The target is a helix-turn-helix domain-containing protein from the Terrabacteria group.

Target sequence: MKNLNERLREVRKKLHLSQENVSKAIGINRTAIVEIENGRRKVSVDELAKFSELFRIPVDELMNGRANELPAQMFARSFGELDEADQREILNLIEFKKRMKEHTV

Starting minibinder sequence: SSKEDKEILKELEDVLEKLIDLAIKTDSEDVYFSAIQTQVRYLRAKRILKKKGSLSKKDASYYRMFIEAQKKFIAKVEAKLKS

All structures here are computer-generated, and every effect on binding is predicted from them rather than measured.

## Variant 1: Ile24 to Leu, Tyr32 to Ile

The predicted consequence of changing the binder's Ile24 to Leu in helix 1 and Tyr32 to Ile in helix 2 is roughly preserved binding. Ile24 rests against the target's Phe96 and Met100, and Tyr32 against the target's Lys97. After the change, Leu24 only grazes Lys97, and Ile32 has no lasting partner. The contacts don't explain why these losses cost so little. The starting design remains the baseline, the best design so far and the one on which the next variant is built.

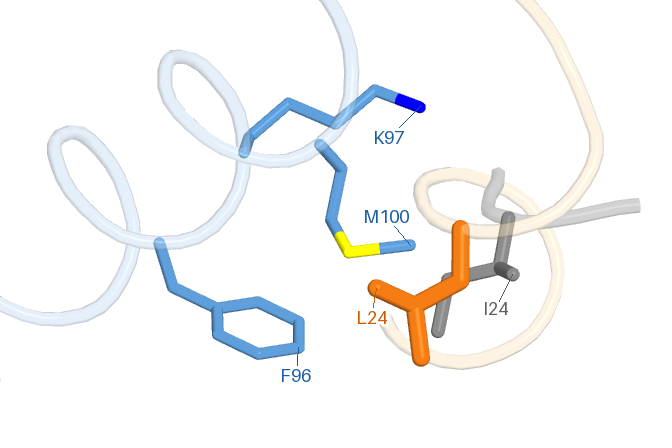
Ile24 to Leu, with the old side chain in gray, the new one in orange, and the target's Phe96, Lys97 and Met100 in blue. Only one of the repeated predictions is pictured each time, with dashes for its possible hydrogen bonds; the description keeps to bonds found in a majority of the models.

## Variant 2: Gln37 to Met

Gln37 to Met, in the binder's helix 2, is predicted to be affinity-enhancing. The glutamine lies against the target's Leu15, whereas the methionine settles against the target's Met74 and Phe75. A flexible, nonpolar side chain probably suits this greasy patch better than a polar amide does, even though the binder's Phe33 gives up its own contact with Met74. Met37 joins the baseline.

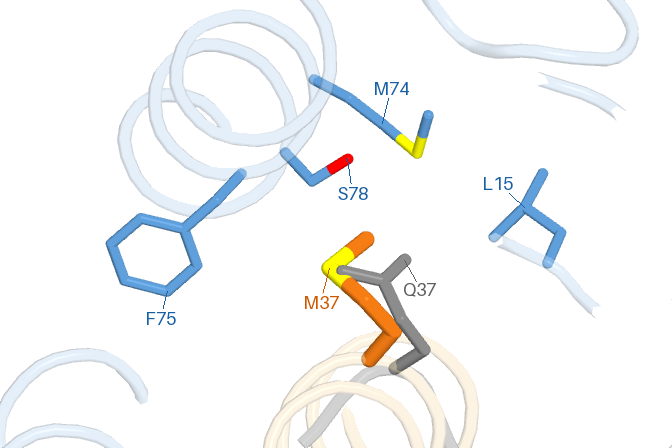
Gln37 to Met, with the target's Leu15, Met74, Phe75 and Ser78.

## Variant 3: Met37 to Trp

Following Met37 to Trp at the same position, the binder is expected to hold the target more weakly. Tryptophan keeps the contacts with the target's Met74 and Phe75 and also reaches Leu15 and Ser78. Elsewhere, binder Ile36 gains target Ile94, but binder Leu43 loses target Leu82, and binder Arg41 ends up near the similarly charged target Arg56. The rigid ring may be too bulky to fit without disturbing its neighbours, so touching more of the target need not help. Met37 stays.

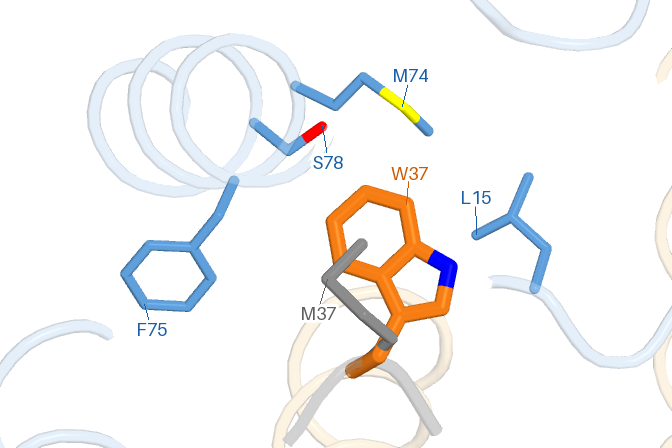
Met37 to Trp, with the target's Leu15, Met74, Phe75 and Ser78.

## Variant 4: Tyr32 to Arg, Arg41 to Lys

The model estimates that Tyr32 to Arg and Arg41 to Lys, both in the binder's helix 2, together diminish binding. In the current baseline, Tyr32 leans on the target's Lys97 and hydrogen-bonds to the backbone of its Leu93 and Ile94. Arg32 still touches Lys97, but it loses those bonds and brings a positive charge close to the target's Lys97 and Lys101. Position 41 gives up only a glancing contact with the target's Leu15. Repulsion at position 32 is a plausible cause, though the mutations are not tested separately. Neither is kept.

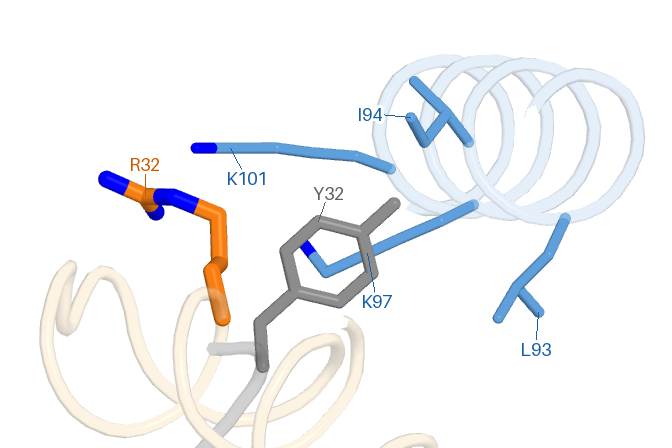
Tyr32 to Arg, with the target's Leu93, Ile94, Lys97 and Lys101.

## Variant 5: Met65 to Tyr

The computed consequence of Met65 to Tyr, in the binder's helix 3, is greatly weakened binding. The methionine sits against the target's Leu17 and Asn21. With tyrosine, the model cannot place the binder reliably, so there are no trustworthy new contacts to compare. A large, stiff ring may not fit here, but that is only a guess. The baseline keeps Met65.

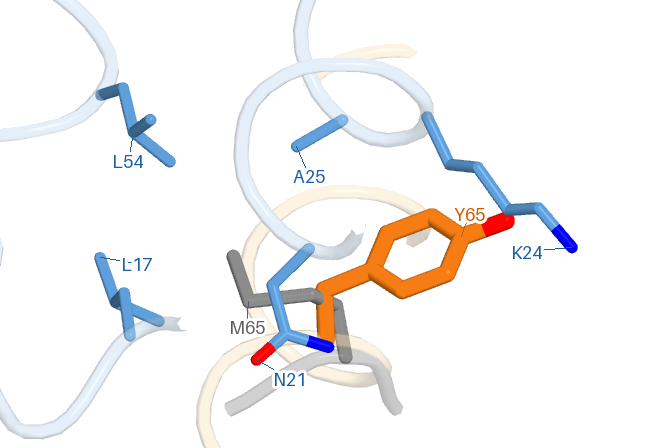
Met65 to Tyr, with the target's Leu17, Asn21, Lys24, Ala25 and Leu54.

## Variant 6: Ile36 to Leu

Ile36 to Leu, in the binder's helix 2, comes out as affinity-enhancing in the prediction. Both side chains touch the target's Phe75 and Leu93. Nearby, binder Gln39 gains a hydrogen bond to the backbone of target Glu89, while binder Leu43 loses touch with target Leu82. The unchanged partners at position 36 offer little explanation. Leucine branches farther from the backbone and generally favors helices more than isoleucine, so it may sit more comfortably on the same patch. Leu36 is carried forward.

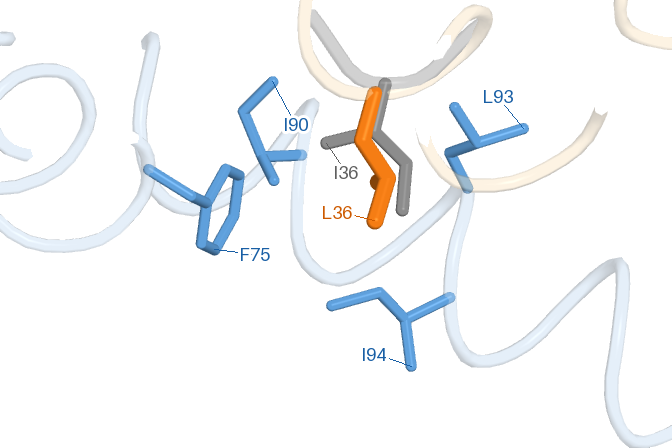
Ile36 to Leu, with the target's Phe75, Ile90, Leu93 and Ile94.

## Variant 7: Gln39 to Leu

After Gln39 to Leu in helix 2, the binder is predicted to bind far more weakly. The glutamine hydrogen-bonds to the backbone of the target's Glu89 and lies against its Ile90 and Leu93. Leucine's side chain cannot make that bond, and it retains only Ile90. The losses extend along the interface: the binder's Ile24 and Val40 part from the target's Met100 and Ile90, respectively, and binder Glu29 loses its salt bridge to target Lys97. This wider loosening may account for the size of the drop. Gln39 stays.

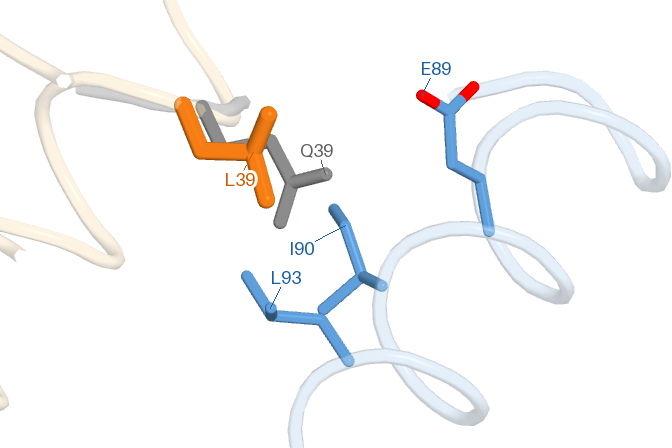
Gln39 to Leu, with the target's Glu89, Ile90 and Leu93.

## Variant 8: Leu43 to Trp

The model estimates that Leu43 to Trp, farther along the binder's helix 2, sharply diminishes binding. Leucine nestles among the target's Asp86, Glu89 and Ile90, while tryptophan finds no stable contact and the whole binder shifts. The binder's Ile20, Ile24 and Tyr32 come away from the target's Leu93, Met100 and Lys97, respectively. New contacts with the target's Leu15 and Arg56 apparently fail to compensate. The ring is probably too large for the space the leucine fills, and the baseline keeps Leu43.

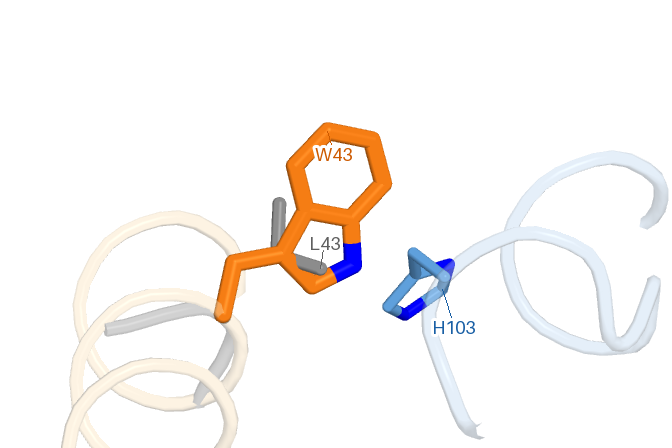
Leu43 to Trp, with the old binder overlaid on the new pose and the target's His103 drawn.

## Variant 9: Met65 to Ile

For Met65 to Ile, in the binder's helix 3, the predicted consequence is strengthened binding. The side chain keeps the target's Asn21 and trades its Leu17 for Lys24 and Ala25. Elsewhere, binder Glu29 forms a salt bridge with target Lys101, and the binder's Leu43 and Lys58 settle against the target's Leu82 and Glu53, respectively. A compact hydrophobic residue may let helix 3 seat more snugly against this part of the target. Ile65 enters the baseline.

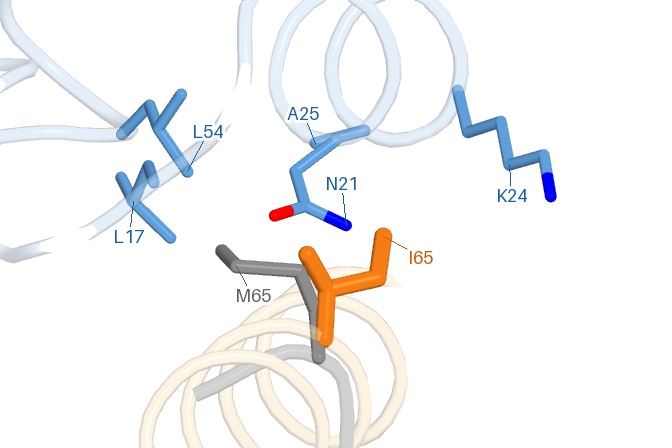
Met65 to Ile, with the target's Leu17, Asn21, Lys24, Ala25 and Leu54.

## Variant 10: Tyr32 to Phe, Lys72 to Gln

Tyr32 to Phe in the binder's helix 2, paired with Lys72 to Gln in helix 3, is modelled as affinity-enhancing. By now Tyr32 touches the target's Ile94 and Lys97 without its earlier hydrogen bonds. Phenylalanine keeps both partners and adds the target's Leu93. Lys72 has no consistent contact, and Gln72 just brushes the target's Ser18 and Asn21.

Removing the hydroxyl may help the ring settle on a largely nonpolar surface, but neither mutation can be credited alone. The pair is carried forward despite lost hydrogen bonds from binder Ser34 to target His16 and from binder Gln39 to the backbone of target Glu89.

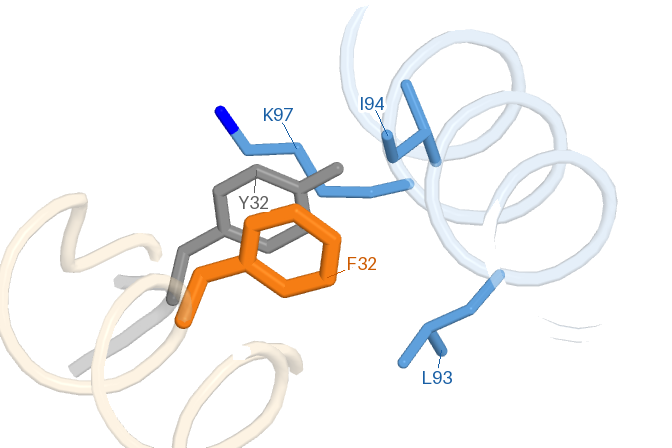
Tyr32 to Phe, with the target's Leu93, Ile94 and Lys97.

## Variant 11: Gln39 to Leu on the updated baseline

Following Gln39 to Leu in helix 2, this binder is expected to bind about as strongly as before. Here the glutamine touches only the target's Ile90, and leucine keeps that contact while adding the target's Leu93. Unlike in variant 7, there is no backbone hydrogen bond to lose, and nothing else comes loose. That may be why the same mutation fares so differently in the two backgrounds. With no clear gain, Gln39 remains.

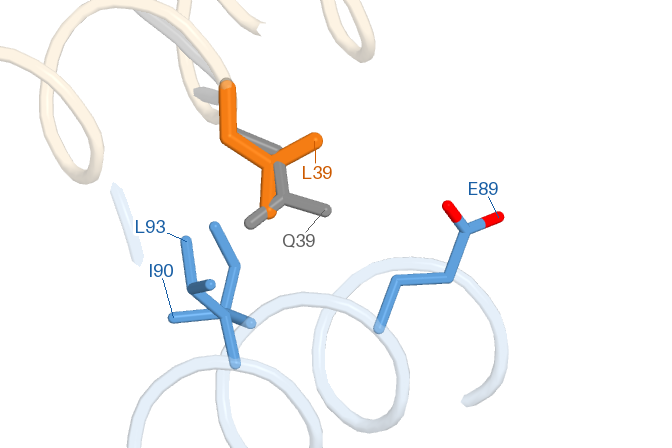
Gln39 to Leu, beside the target's Glu89, Ile90 and Leu93.

## Variant 12: Leu43 to Arg

The model estimates that Leu43 to Arg, in the binder's helix 2, leaves binding essentially unchanged. Leucine contacts the target's Leu82, Asp86, Glu89 and Ile90. Arginine loses Ile90 but keeps the rest, forming salt bridges with Asp86 and Glu89. Those attractions may only offset the lost hydrophobic contact and the cost of pulling charges away from water. Leu43 stays in the baseline.

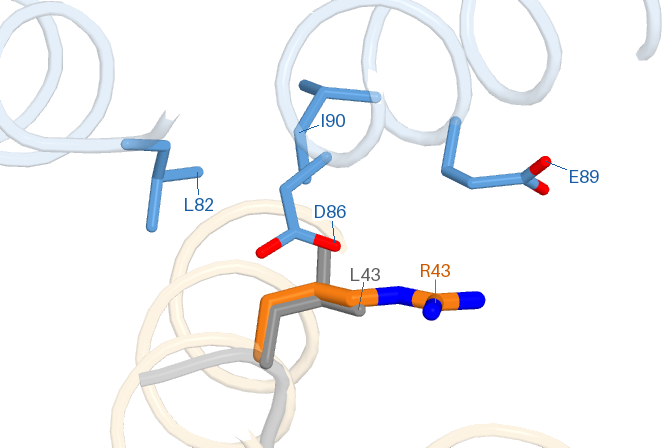
Leu43 to Arg, with the target's Leu82, Asp86, Glu89 and Ile90.

## Variant 13: Met37 to Gln, Gln39 to Leu

Combining Met37 to Gln with Gln39 to Leu in the binder's helix 2 results in weaker predicted binding. Gln37 leaves the target's Met74 and Phe75 for its Leu15 and a hydrogen bond to Ser78. Position 39 touches the target's Ile90 either way. The binder's Phe33 and Val40 also lose target Phe75, and Val40 loses Ile90. Since Gln39 to Leu alone is neutral on this baseline, removing the methionine is the likely cause, in agreement with variant 2. Neither mutation is kept.

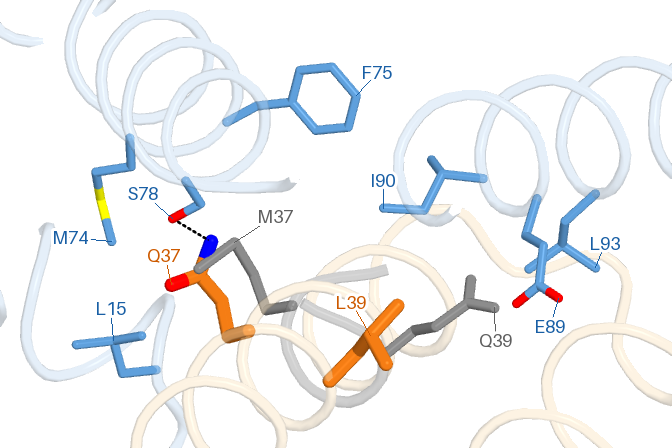
Met37 to Gln and Gln39 to Leu, with the target's Leu15, Met74, Phe75, Ser78, Glu89, Ile90 and Leu93.

## Variant 14: Asp30 to Glu

Asp30 to Glu, near the start of the binder's helix 2, is predicted to be affinity-reducing. Aspartate makes a salt bridge with the target's Lys14 and a hydrogen bond to its His16. Glutamate holds on to His16 but loses Lys14, suggesting that the longer side chain puts the same charge in a less useful place. A hydrogen bond from binder Ser34 to His16 and a salt bridge from binder Arg44 to target Glu81 appear, seemingly without making up the difference. Asp30 stays.

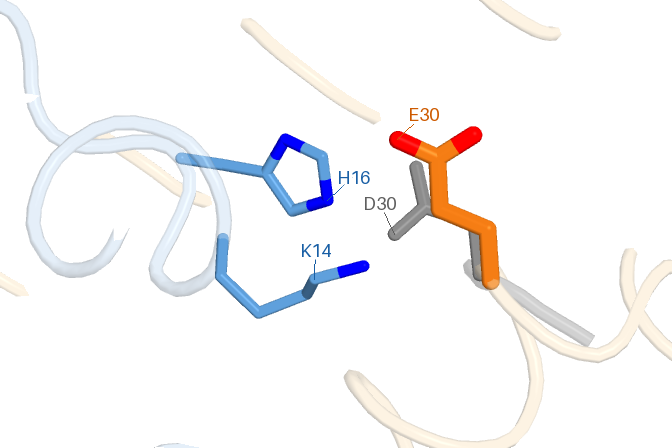
Asp30 to Glu, with the target's Lys14 and His16.

## Variant 15: Ile65 to Phe

After Ile65 to Phe in helix 3, the binder is modelled as binding more weakly. Isoleucine touches the target's Asn21, Lys24 and Ala25; phenylalanine loses Lys24 and reaches the target's Leu17 and Leu54. Farther away, binder Asp30 loses its hydrogen bond to target His16, and binder Arg44 moves off target Arg56. Together with the tyrosine in variant 5, this suggests that an aromatic ring here disturbs how the binder sits. Ile65 is retained.

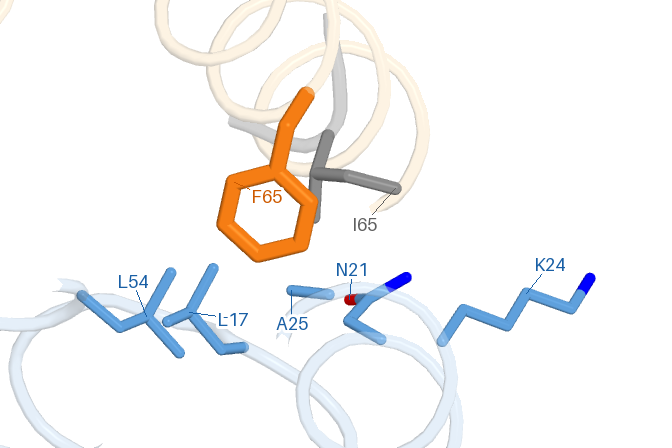
Ile65 to Phe, with the target's Leu17, Asn21, Lys24, Ala25 and Leu54.

## Variant 16: Glu29 to Ala

The model estimates that Glu29 to Ala, early in the binder's helix 2, makes little difference to binding. In this baseline the glutamate only skims the target's Lys97 and Lys101, and alanine makes no persistent contact. There is probably little to lose, and a new salt bridge from binder Asp27 to Lys97 may cover the gap. The baseline keeps Glu29.

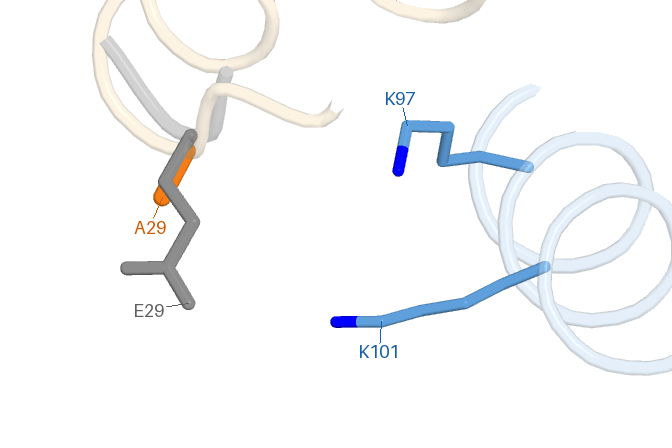
Glu29 to Ala, with the target's Lys97 and Lys101.

## The resulting design

The best design overall is variant 10, which is predicted to bind far better than the start. It carries Tyr32 to Phe, Ile36 to Leu, Gln37 to Met, Met65 to Ile and Lys72 to Gln, and its interface is modelled with confidence.

Final sequence: SSKEDKEILKELEDVLEKLIDLAIKTDSEDVFFSALMTQVRYLRAKRILKKKGSLSKKDASYYRIFIEAQKQFIAKVEAKLKS

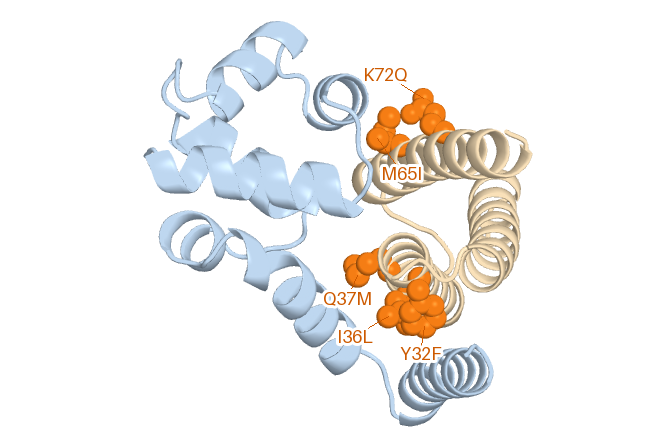
The whole final complex, with the target in pale blue, the binder in pale orange, and side chains that differ from the start as orange spheres.

## What this target wants

The predictions favor a hydrophobic face on the binder's helix 2. Phe32, Phe33, Leu36, Met37, Val40 and Leu43 cover a target surface that includes Met74, Phe75, Ile90, Leu93 and Ile94. Leucine at 36 and methionine at 37 each have direct support, while phenylalanine at 32 is supported only together with Gln72. Position 43 accepts leucine or arginine. Glutamine is the safer choice at 39, where leucine is tolerated only in a background already lacking its hydrogen bond.

On the binder's helix 3, the predictions prefer a compact isoleucine at 65, against the target's Asn21, Lys24 and Ala25. Among the polar contacts, they favor the short aspartate at binder position 30, which reaches both Lys14 and His16 on the target. The binder's Arg47, Lys58 and Glu68 also form salt bridges, though their importance is untested.

The predictions argue against tryptophan at binder positions 37 and 43, tyrosine or phenylalanine at 65, and glutamate at 30. A positive charge at 32, beside the target's Lys97 and Lys101, is probably best avoided too.